# Shaping a nanobody against an actinomycete protein

The target is the mycothiol-dependent maleylpyruvate isomerase metal-binding domain-containing protein from Actinomycetes.

Target sequence: MASSVPELYGRIAGRFGELIHDCPQDRWEDPSPCPGWTARDVAAHVVSNHRRAVAGLDGSDYSAPGRGEDLARAWGAASGEVGAALRDPGKARALLGEEFGSLPFEEFVRRMACADTLIHGWDLARATGQDEALDPEAVAVATGILLPEDEDIRMPRAFGAKVPSARGADAQTRLLNFLGREV

Starting nanobody, numbered sequentially rather than by an antibody scheme: EVQLVESGGRLVRTGGSLRLSCAASGFDFDIGTIGWFRQAPGKEREVVAAIITKNGYTWHADFVKGRFTISRDNAKNTVYLQMNSLKPEDTAVYYCAAADEPIYLYIKAYYKYWGQGTQVTVSS

Co-folded model of the target and the binder:
């Protein structure tokens, strides 16, 4: 049974919030699986993406979280705005600009949550020693989004070369390996 | 406001070396990223190398690995591109660009601030 976008987003965002809340204070500057990023950088990137999506609804600018900004508060505000916009039919169906693929807001959020927020949740969990299990429905959605775009995401970009999956690897591990992560 | 000023571009012979500088003002080196891009006539602007300014993590495009090295001097608010073993195909306008957030280093769309460029010409 397929979740609605608000339901799917709510689970992904809820888990990301738990990872921020439960992060040991001395682990925020630890390296993450994203080369050159600390755990804090991973979280700040996800907050910034959420602020950018909301700004896309009215064409306004956004700011990334500042160095001293409380990420838990910033995440609560940013994810709250995205969640509220998903529940507003006018906003959910609003077409975003070309820089967002000209998608309806709801479809853009579905892709952002499953292909970015979810994966960076794993990065944050790995960096901070927290539970790494991902939402299985979200993993399936992310796989469907990212596999057809293999060449585009590889254009020697953010994700390193694919990591071969072990025989019998589960869907989560195969997705993470596809994205250059060693599990 | 963030301002980026490139310098050091000039004419050099094939096999020569050149060092470009990017002076960044109004930019927080503890948060951001600086990259070098280049644009040859008739071609699209492409990323050459990038650095996370707070920790020095670097990325270099494959076509310059072993020849170009990006580096930083945070005390001087400056990022450098050391260019060795230059080839005629390296001829381009070189741009410094910056982002004030954690970004994927080699994705041009994330760079918000751009310099005016400095011309590098490599003669045969």
């Amino acid at each position: 049974m397929a979740s609605s976008v608000p339901e799917l987003y709510g689970r992904i965002a809820g888990r990301f919030g738990e990872l921020i809340h439960d992060c040991p204070q001395d682990r925020w500057e630890d390296p993450s699986p994203c080369p050159g990023w600390t755990a804090r950088d991973v979280a700040a990137h996800v907050v910034s993406n959420h602020r950018r999506a909301v700004a896309g609804l009215d064409g306004s600018d956004y700011s990334a979280p500042g160095r001293g900004e409380d990420l838990a508060r910033a995440w609560g505000a940013a994810s709250g705005e995205v969640g509220a916009a998903l529940r507003d039919p006018g906003k959910a169906r609003a077409l975003l600009g070309e820089e967002f693929g000209s998608l309806p807001f709801e479809e853009f959020v579905r892709r952002m949550a499953c292909a970015d927020t979810l994966i960076h949740g794993w990065d944050l969990a790995r960096a901070t020693g927290q539970d790494e299990a991902l939402d299985p429905e979200a993993v399936a959605v992310a796989t469907g989004i990212l596999l057809p775009e293999d060449e585009d995401i590889r254009m020697p970009r953010a994700f390193g070369a694919k990591v071969p999956s072990a025989r019998g690897a589960d869907a989560q591990t195969r997705l993470l390996n596809f994205l250059g992560r060693e599990v | 406001e963030v301002q980026l000023v490139e310098s050091g571009g000039r004419l050099v012979r094939t096999g020569g070396s050149l060092r470009l500088s990017c002076a960044a003002s109004g930019f927080d080196f503890d948060i951001g990223t600086i990259g070098w891009f280049r644009q040859a006539p008739g071609k699209e602007r492409e990323v050459v190398a990038a650095i996370i300014t707070k920790n020095g993590y670097t990325w270099h495009a494959d076509f310059v690995k072993g020849r170009f090295t990006i580096s930083r001097d945070n005390a001087k608010n400056t990022v450098y591109l050391q260019m060795n073993s230059l080839k005629p195909e390296d001829t381009a306008v070189y741009y410094c660009a910056a982002a004030d957030e954690p970004i994927y280093l080699y994705i041009k769309a994330y760079y918000k601030y751009w310099g005016q460029g400095t011309q590098v010409t490599v003669s045969s």

All structures, and all verdicts on whether binding strengthens, weakens or holds, are computed rather than measured.

## Round 1

What follows from the binder substitutions p.Asp28Ile, p.Ile52Asp, p.Glu101Asp and p.Ile103Val? Asp28 forms a salt bridge with target Arg67, Ile52 rests on target Gly36, Glu101 hydrogen-bonds to target Ser48 and Tyr62, and Ile103 grazes target Trp37.

The predicted effect is strongly negative, and no reliable complex emerges. Losing a salt bridge and shortening the acid at 101 may both contribute. The starting nanobody remains the working design.

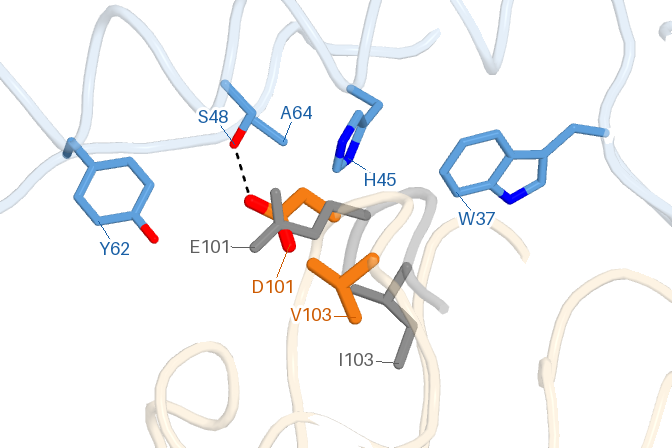
Substitutions p.Glu101Asp and p.Ile103Val, old side chains gray and new ones orange, with target Trp37, Ser48 and Tyr62 in blue. Only one of the repeated predictions is pictured each time, with dashes for its possible hydrogen bonds; the description keeps to bonds found in a majority of the models.

## Round 2

How does p.Glu101Asp fare alongside p.Ile31Thr, p.Ala99Ser and p.Ile103Ala? Glu101 reaches target Ser48 and Tyr62, Ile31 lies against target Gly66 and Arg67, and the other two make little or no contact.

Again the predicted effect is strongly negative, with no dependable placement. Aspartate may be too short to keep glutamate's hydrogen bonds, though it is not tested alone.

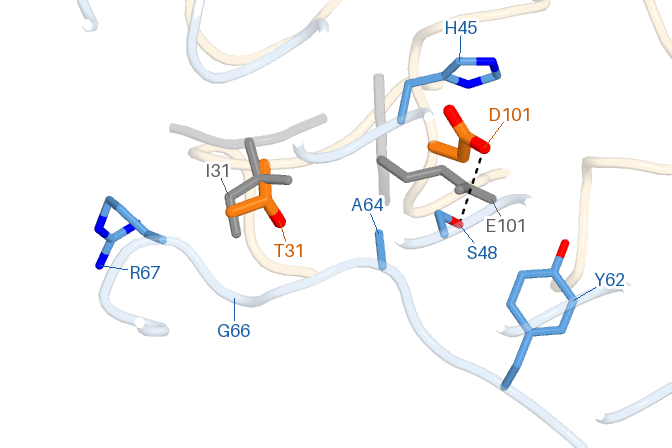
Substitutions p.Glu101Asp and p.Ile31Thr with target Ser48, Tyr62, Gly66 and Arg67.

## Round 3

Binder Asp28 and Ile31 meet target Arg67, Pro102 sits against target Trp37, Asp41 and Ala44, and Tyr106 hydrogen-bonds to the target backbone from Arg157 to Phe159. What do p.Asp28Tyr, p.Ile31Asp, p.Pro102Asn and p.Tyr106Met do?

Their predicted effect is negative. Asn102 gains a hydrogen bond to target Asp41, but the hold on Arg67 loosens, and Met106, lacking a hydroxyl, only brushes target Ala158. The losses probably outweigh the gain.

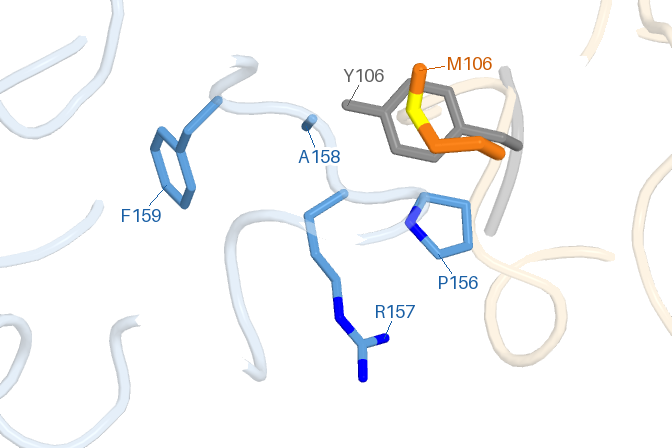
Substitution p.Tyr106Met with target Pro156, Arg157, Ala158 and Phe159.

## Round 4

What about p.Asp30Gln, p.Tyr104Ala and p.Tyr106Trp? Asp30 pairs with target Arg67, Tyr104 nestles among target Trp37, His45 and His120, and Tyr106 bonds to the target loop around Ala158.

The set has a strongly negative predicted effect and yields no credible binding arrangement. Alanine may leave a gap, while tryptophan cannot reproduce tyrosine's hydroxyl bonds.

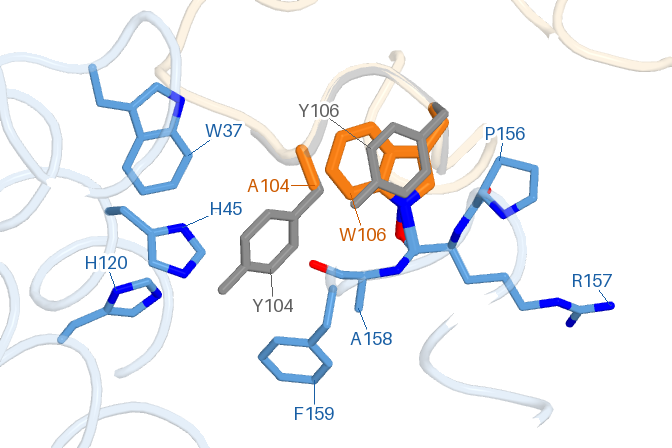
Substitutions p.Tyr106Trp and p.Tyr104Ala with target Trp37, His45, His120 and Ala158.

## Round 5

Binder Asp30 has a salt bridge to target Arg67, while Ala109 has no regular partner. How do p.Asp30Tyr and p.Ala109Lys fare?

The predicted effect is positive, and both enter the working design. Tyr30 lies against target Arg67, plausibly because an aromatic ring suits arginine's flat, charged end. Lys109 hydrogen-bonds to the backbone of target Glu99, though it approaches the like charge of target Arg52. Either substitution could supply the gain.

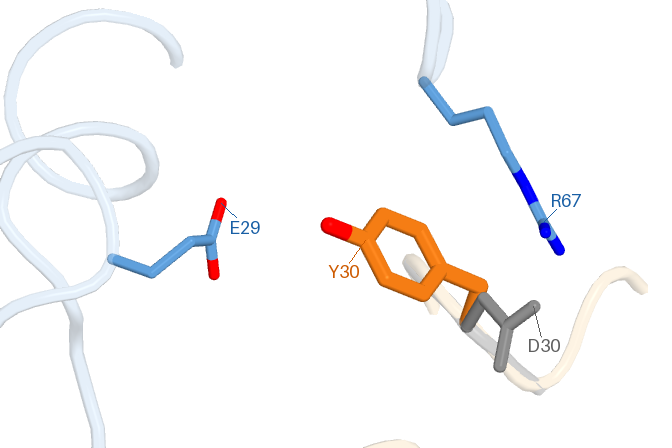
Substitution p.Asp30Tyr with target Glu29 and Arg67.

## Round 6

What comes of p.Pro102Val, p.Tyr104Glu, p.Lys108Glu and p.Tyr110Leu? Pro102 and Tyr104 both touch target Trp37, with Tyr104 now hydrogen-bonding to target Asp116 and His120. Lys108 has no stable contact, and Tyr110 skims target Arg52.

Here the predicted effect is negative. Val102 still meets target Trp37 and Asp41. Glu104 bonds to target His45 but sits near target Asp116, so repulsion between acids is a likely cost.

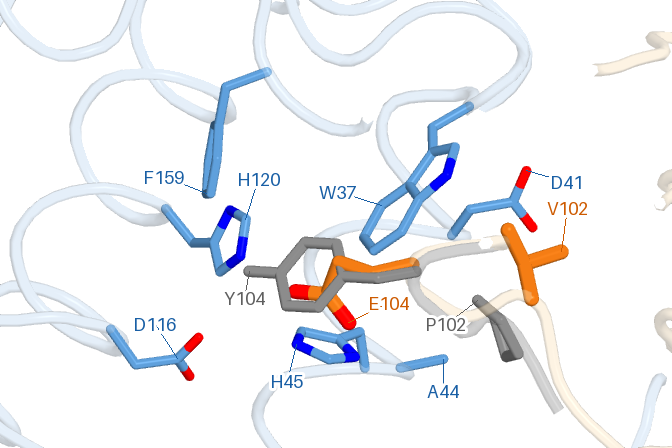
Substitutions p.Tyr104Glu and p.Pro102Val with target Trp37, Asp41, His45 and Asp116.

## Round 7

What if p.Pro102Val comes with p.Tyr104Pro and p.Lys112Arg? Pro102 adjoins target Trp37 and Asp41, Tyr104 bonds to target Asp116 and His120, and Lys112 just reaches target Tyr62.

The predicted effect is roughly neutral, so the working design stays. The binder shifts, with Pro104 against target Trp37 and His45, and Arg112 engaging target Asp61 and the Tyr62 backbone. These contacts may offset the lost tyrosine bonds.

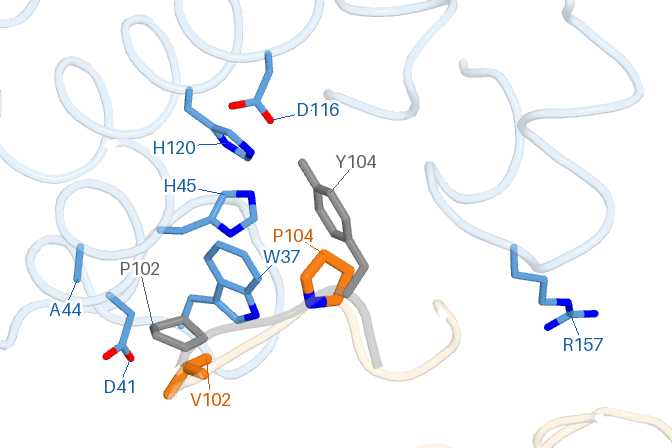
Substitutions p.Tyr104Pro and p.Pro102Val with target Trp37, Asp41 and His45.

## Round 8

Binder Tyr30 leans on target Arg67, and Tyr104 fits among target Trp37, His45, His120 and Phe159. What happens with p.Tyr30Glu and p.Tyr104Lys?

A strongly negative effect is predicted. Glu30 still touches target Arg67, and Lys104 forms a salt bridge with target Asp116 but gives up the surrounding rings. A charge pair seems a poor substitute for that packing, although Glu30 may share the blame.

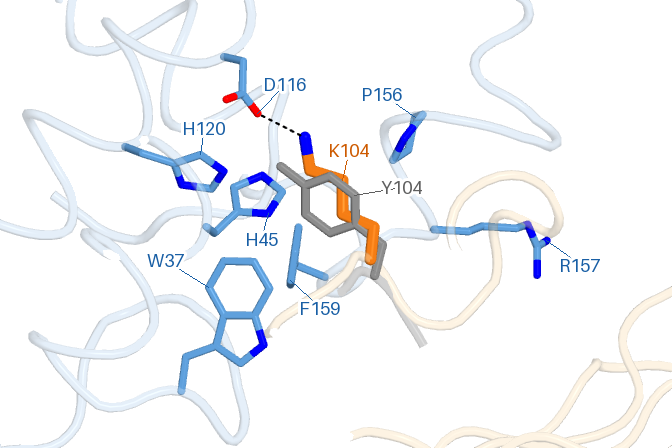
Substitution p.Tyr104Lys with target Trp37, His45, Asp116 and His120.

## Round 9

How do p.Tyr30Asp and p.Ile107Thr turn out, given that Tyr30 contacts target Arg67 and Ile107 has no lasting partner?

The predicted effect is strongly negative, even though Asp30 restores the salt bridge to target Arg67. Since Thr107 also lacks a steady contact, this suggests that tyrosine suits position 30 better than an acid does. An indirect effect of Thr107 on loop shape remains possible.

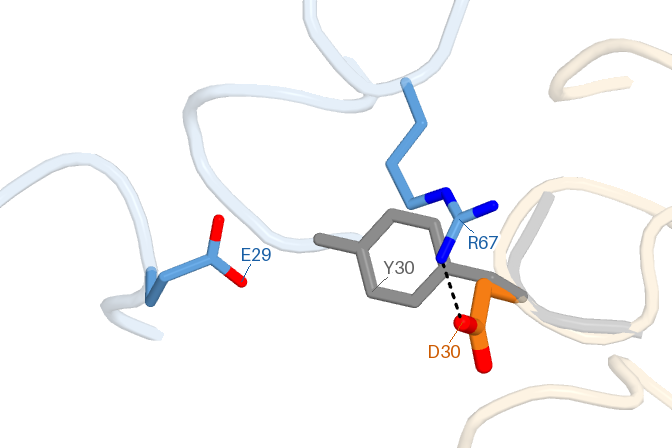
Substitution p.Tyr30Asp with target Glu29 and Arg67.

## Round 10

Binder Asn55 hydrogen-bonds to the backbone of target Gly36, Tyr57 covers target Pro35 and Gly36, and Tyr104 bonds to target Asp116 and His120. Where do p.Asn55Lys, p.Tyr57Met and p.Tyr104Phe lead?

They bring a strongly negative predicted effect, and the binder cannot be placed with confidence. A disturbed fit around target Gly36 could be responsible, as could the missing hydroxyl at binder position 104.

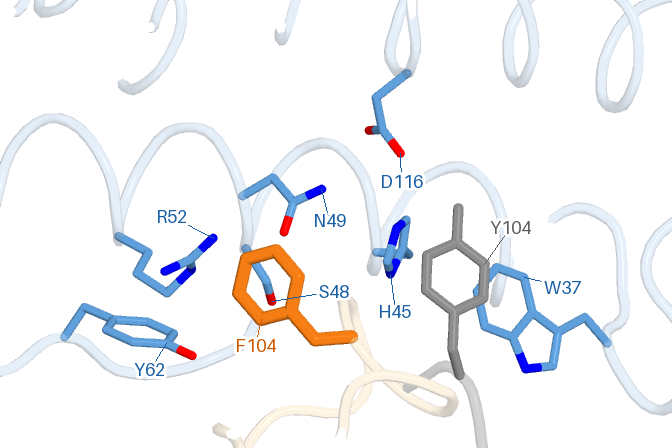
Substitution p.Tyr104Phe, laid onto the earlier design's pose, with target Trp37, His45 and Asp116.

## Round 11

What results from p.Ile52Arg, p.Lys54Pro, p.Glu101Asp and p.Ile107Thr? Ile52 touches target Gly36, Lys54 pairs with target Asp41, Glu101 bonds to target Ser48 and Tyr62, and Ile107 makes no consistent contact.

The effect is predicted to be strongly negative, with no trustworthy complex to inspect. Proline cannot keep the salt bridge and may distort the binder's CDR2 loop, while arginine may crowd target Gly36.

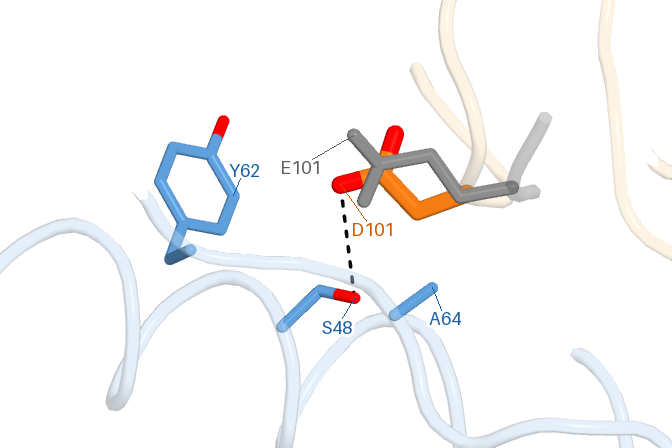
Substitution p.Glu101Asp with target Ser48, Tyr62 and Ala64.

## Round 12

Binder Tyr104 sits among target Trp37, His45 and His120, while Tyr110 and Lys112 lightly touch target Arg52 and Tyr62, respectively. How do p.Tyr104Pro, p.Tyr110Glu and p.Lys112Arg combine?

Together their predicted effect is negative. Pro104 meets target Trp37 and His45, Arg112 pairs with target Asp61, and Glu110 only grazes target His45. Relative to round 7, this variant has Glu110 and lacks Val102, so either difference could matter.

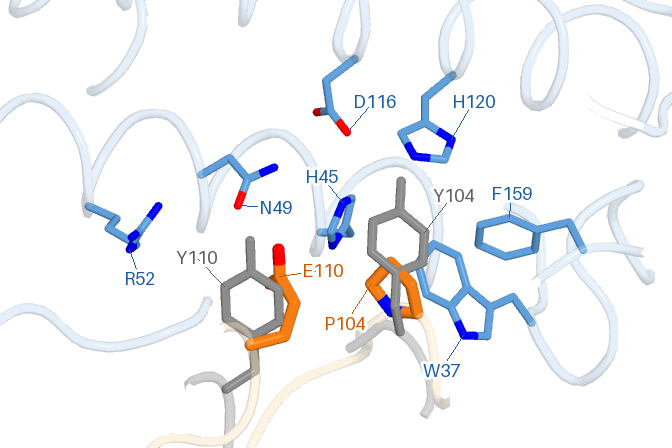
Substitutions p.Tyr104Pro and p.Tyr110Glu with target Trp37, His45 and Arg52.

## Round 13

What do p.Ile31Thr, p.Asn55Asp and p.Lys109Ala bring? Ile31 rests against target Arg67, while Asn55 and Lys109 bond to the target backbone at Gly36 and Glu99, respectively.

The predicted effect is strongly negative, leaving the binding geometry uncertain. Unlike asparagine, a charged aspartate side chain cannot donate a hydrogen bond, which may break the link to target Gly36. The other substitutions may also contribute.

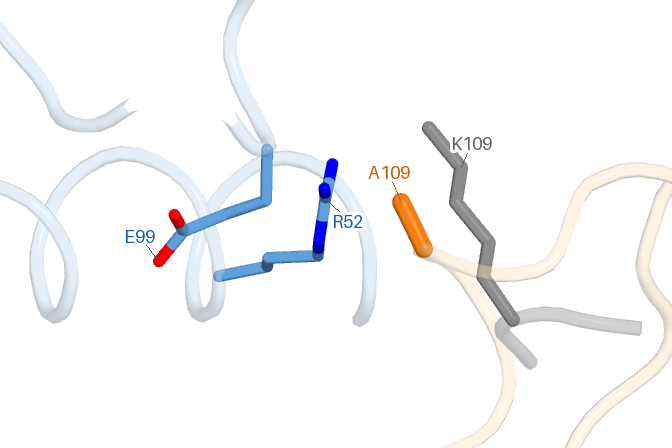
Substitution p.Lys109Ala with target Arg52 and Glu99.

## Round 14

Binder Glu101 bonds to target Ser48 and Tyr62, and Pro102 and Tyr104 both contact target Trp37 and His45. What follows from p.Glu101His, p.Pro102Val and p.Tyr104Pro?

A positive effect is predicted, and all three join the working design. His101 hydrogen-bonds to target His45 and fits against Ser48 and Ala64. Val102 and Pro104 touch target Trp37, and binder Asp100 gains a bond to the backbone of target Ala64. Because Val102 and Pro104 also appear in the neutral round 7, His101 is the likeliest source of the gain, though that variant differs at 112 too.

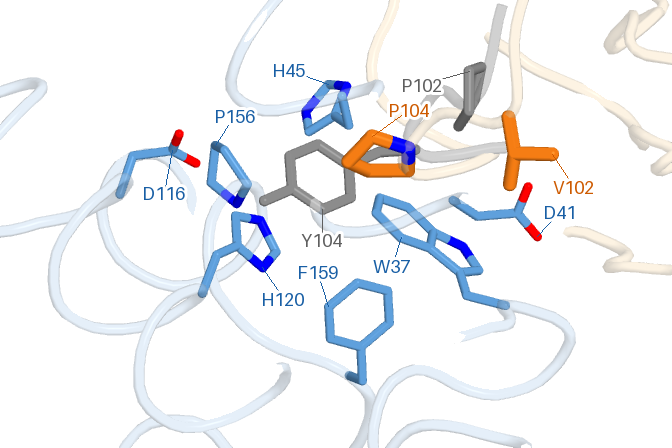
Substitutions p.Tyr104Pro and p.Pro102Val with target Trp37, Asp41, His45 and Phe159.

## Round 15

With binder His101 bonded to target His45, and Pro104 against target Trp37 and His45, how do p.His101Glu and p.Pro104Glu fare?

Their predicted effect is strongly negative. Glu101 bonds to target Ser48, and Glu104 to target His45 and His120, but binder Asp100 loses target Ala64. Glu104 again lies near target Asp116, and its hydrogen bonds probably cannot repay that repulsion.

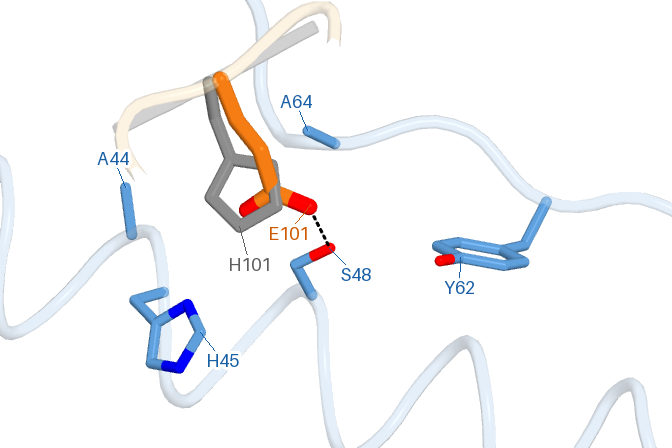
Substitution p.His101Glu with target His45, Ser48 and Ala64.

## Round 16

What about p.Thr33Ser, p.Lys109Ala, p.Tyr110Glu and p.Lys112Arg? Thr33 has no regular partner, Lys109 lies against target Arg52, and Tyr110 contacts target His45 and Asn49. Lys112 now forms a salt bridge with target Asp61 and bonds to the Tyr62 backbone.

The predicted effect is positive, and the working design takes all four. Arg112 keeps lysine's contacts, Glu110 skims target His45, and Ser33 and Ala109 make no steady contact. Removing a positive charge beside target Arg52 may help, but the contacts do not fully explain the gain.

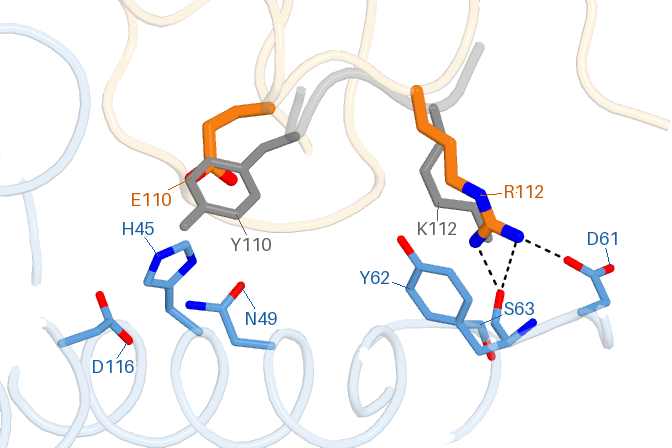
Substitutions p.Lys112Arg and p.Tyr110Glu with target His45, Asn49, Asp61 and Tyr62.

## Round 17

Binder Val102 and Pro104 rest on target Trp37, Tyr106 bonds to the backbone of target Met155 and Ala158, and Ile107 has no fixed partner. What comes of p.Val102Leu, p.Pro104Glu, p.Tyr106Phe and p.Ile107Gly?

This combination has a strongly negative predicted effect. The binder shifts, Glu104 leaves target Trp37 while Leu102 stays on it, and Phe106 touches the target loop without hydrogen-bonding. The lost hydroxyl and the acid at 104 are plausible causes, and glycine may loosen CDR3.

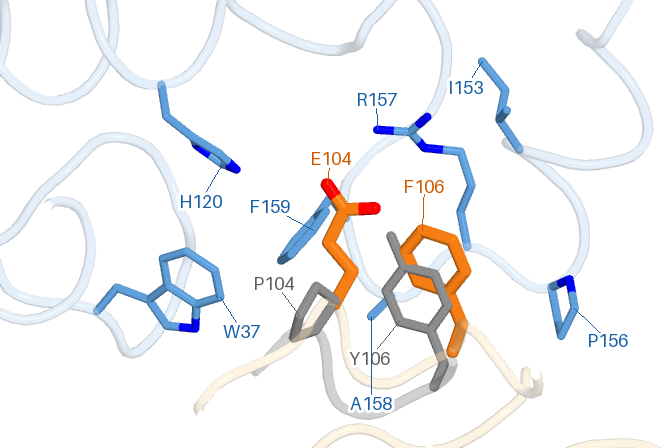
Substitutions p.Tyr106Phe and p.Pro104Glu with target Trp37, Arg157, Ala158 and Phe159.

## Round 18

How do p.Asp28Glu, p.Asn55Leu, p.Val102Tyr and p.Ile103Asp turn out? Asp28 pairs with target Arg67, Asn55 bonds to target Gly36, Val102 meets target Trp37 and Asp41, and Ile103 brushes target Trp37 and His45.

The predicted effect is strongly negative, and no convincing complex forms in the model. Leucine cannot keep asparagine's hydrogen bond, and tyrosine may be too bulky at 102.

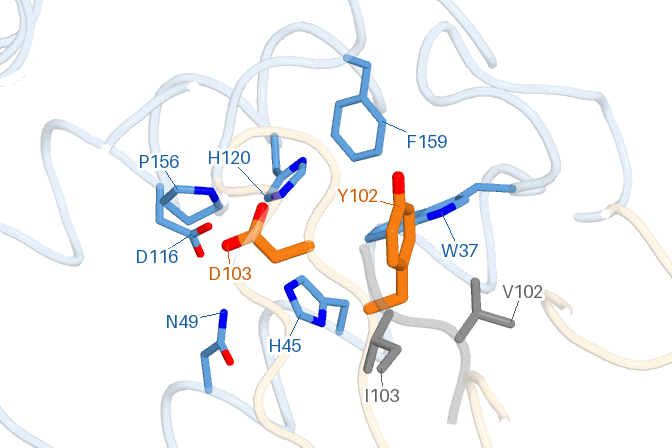
Substitutions p.Val102Tyr and p.Ile103Asp, laid onto the earlier design's pose, with target Trp37 and His45.

## What the predictions favor

The best design comes from round 16, and its predicted binding is far better than the starting nanobody's, with a confidently modelled interface. It carries p.Asp30Tyr, p.Thr33Ser, p.Glu101His, p.Pro102Val, p.Tyr104Pro, p.Tyr110Glu and p.Lys112Arg.

Final sequence: EVQLVESGGRLVRTGGSLRLSCAASGFDFYIGSIGWFRQAPGKEREVVAAIITKNGYTWHADFVKGRFTISRDNAKNTVYLQMNSLKPEDTAVYYCAAADHVIPLYIKAEYRYWGQGTQVTVSS

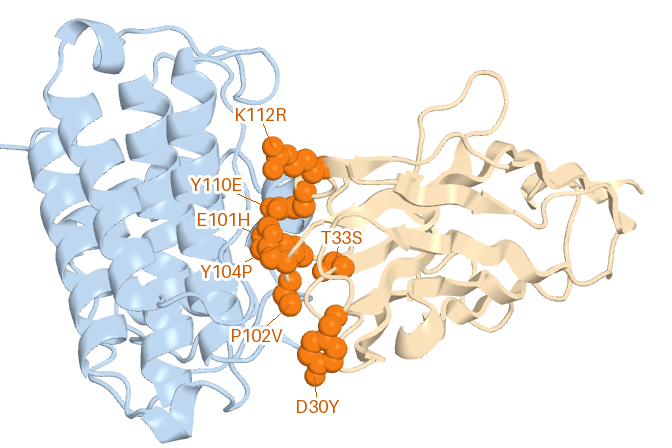
The final complex, target pale blue and binder pale orange, with side chains that differ from the start as orange spheres.

In CDR1, the predictions favor surrounding target Arg67 with an acid at 28, an aromatic ring at 30 and a hydrophobic side chain at 31. In CDR2, they favor keeping Ile52, Asn55 and Tyr57 around target Gly36, with Lys54 paired to target Asp41.

In CDR3, they favor histidine at 101 against target His45, together with compact, nonpolar residues at 102 and 104 against target Trp37. Binder Asp100 and Tyr106 supply hydrogen bonds to the target backbone, and a positive side chain at 112 meets target Asp61.

The predictions disfavor variants with either charge at 104, aspartate at 101, or a replacement for Asn55 or Tyr106. Because substitutions always come in groups here, these preferences are inferences, and they are best supported in combination.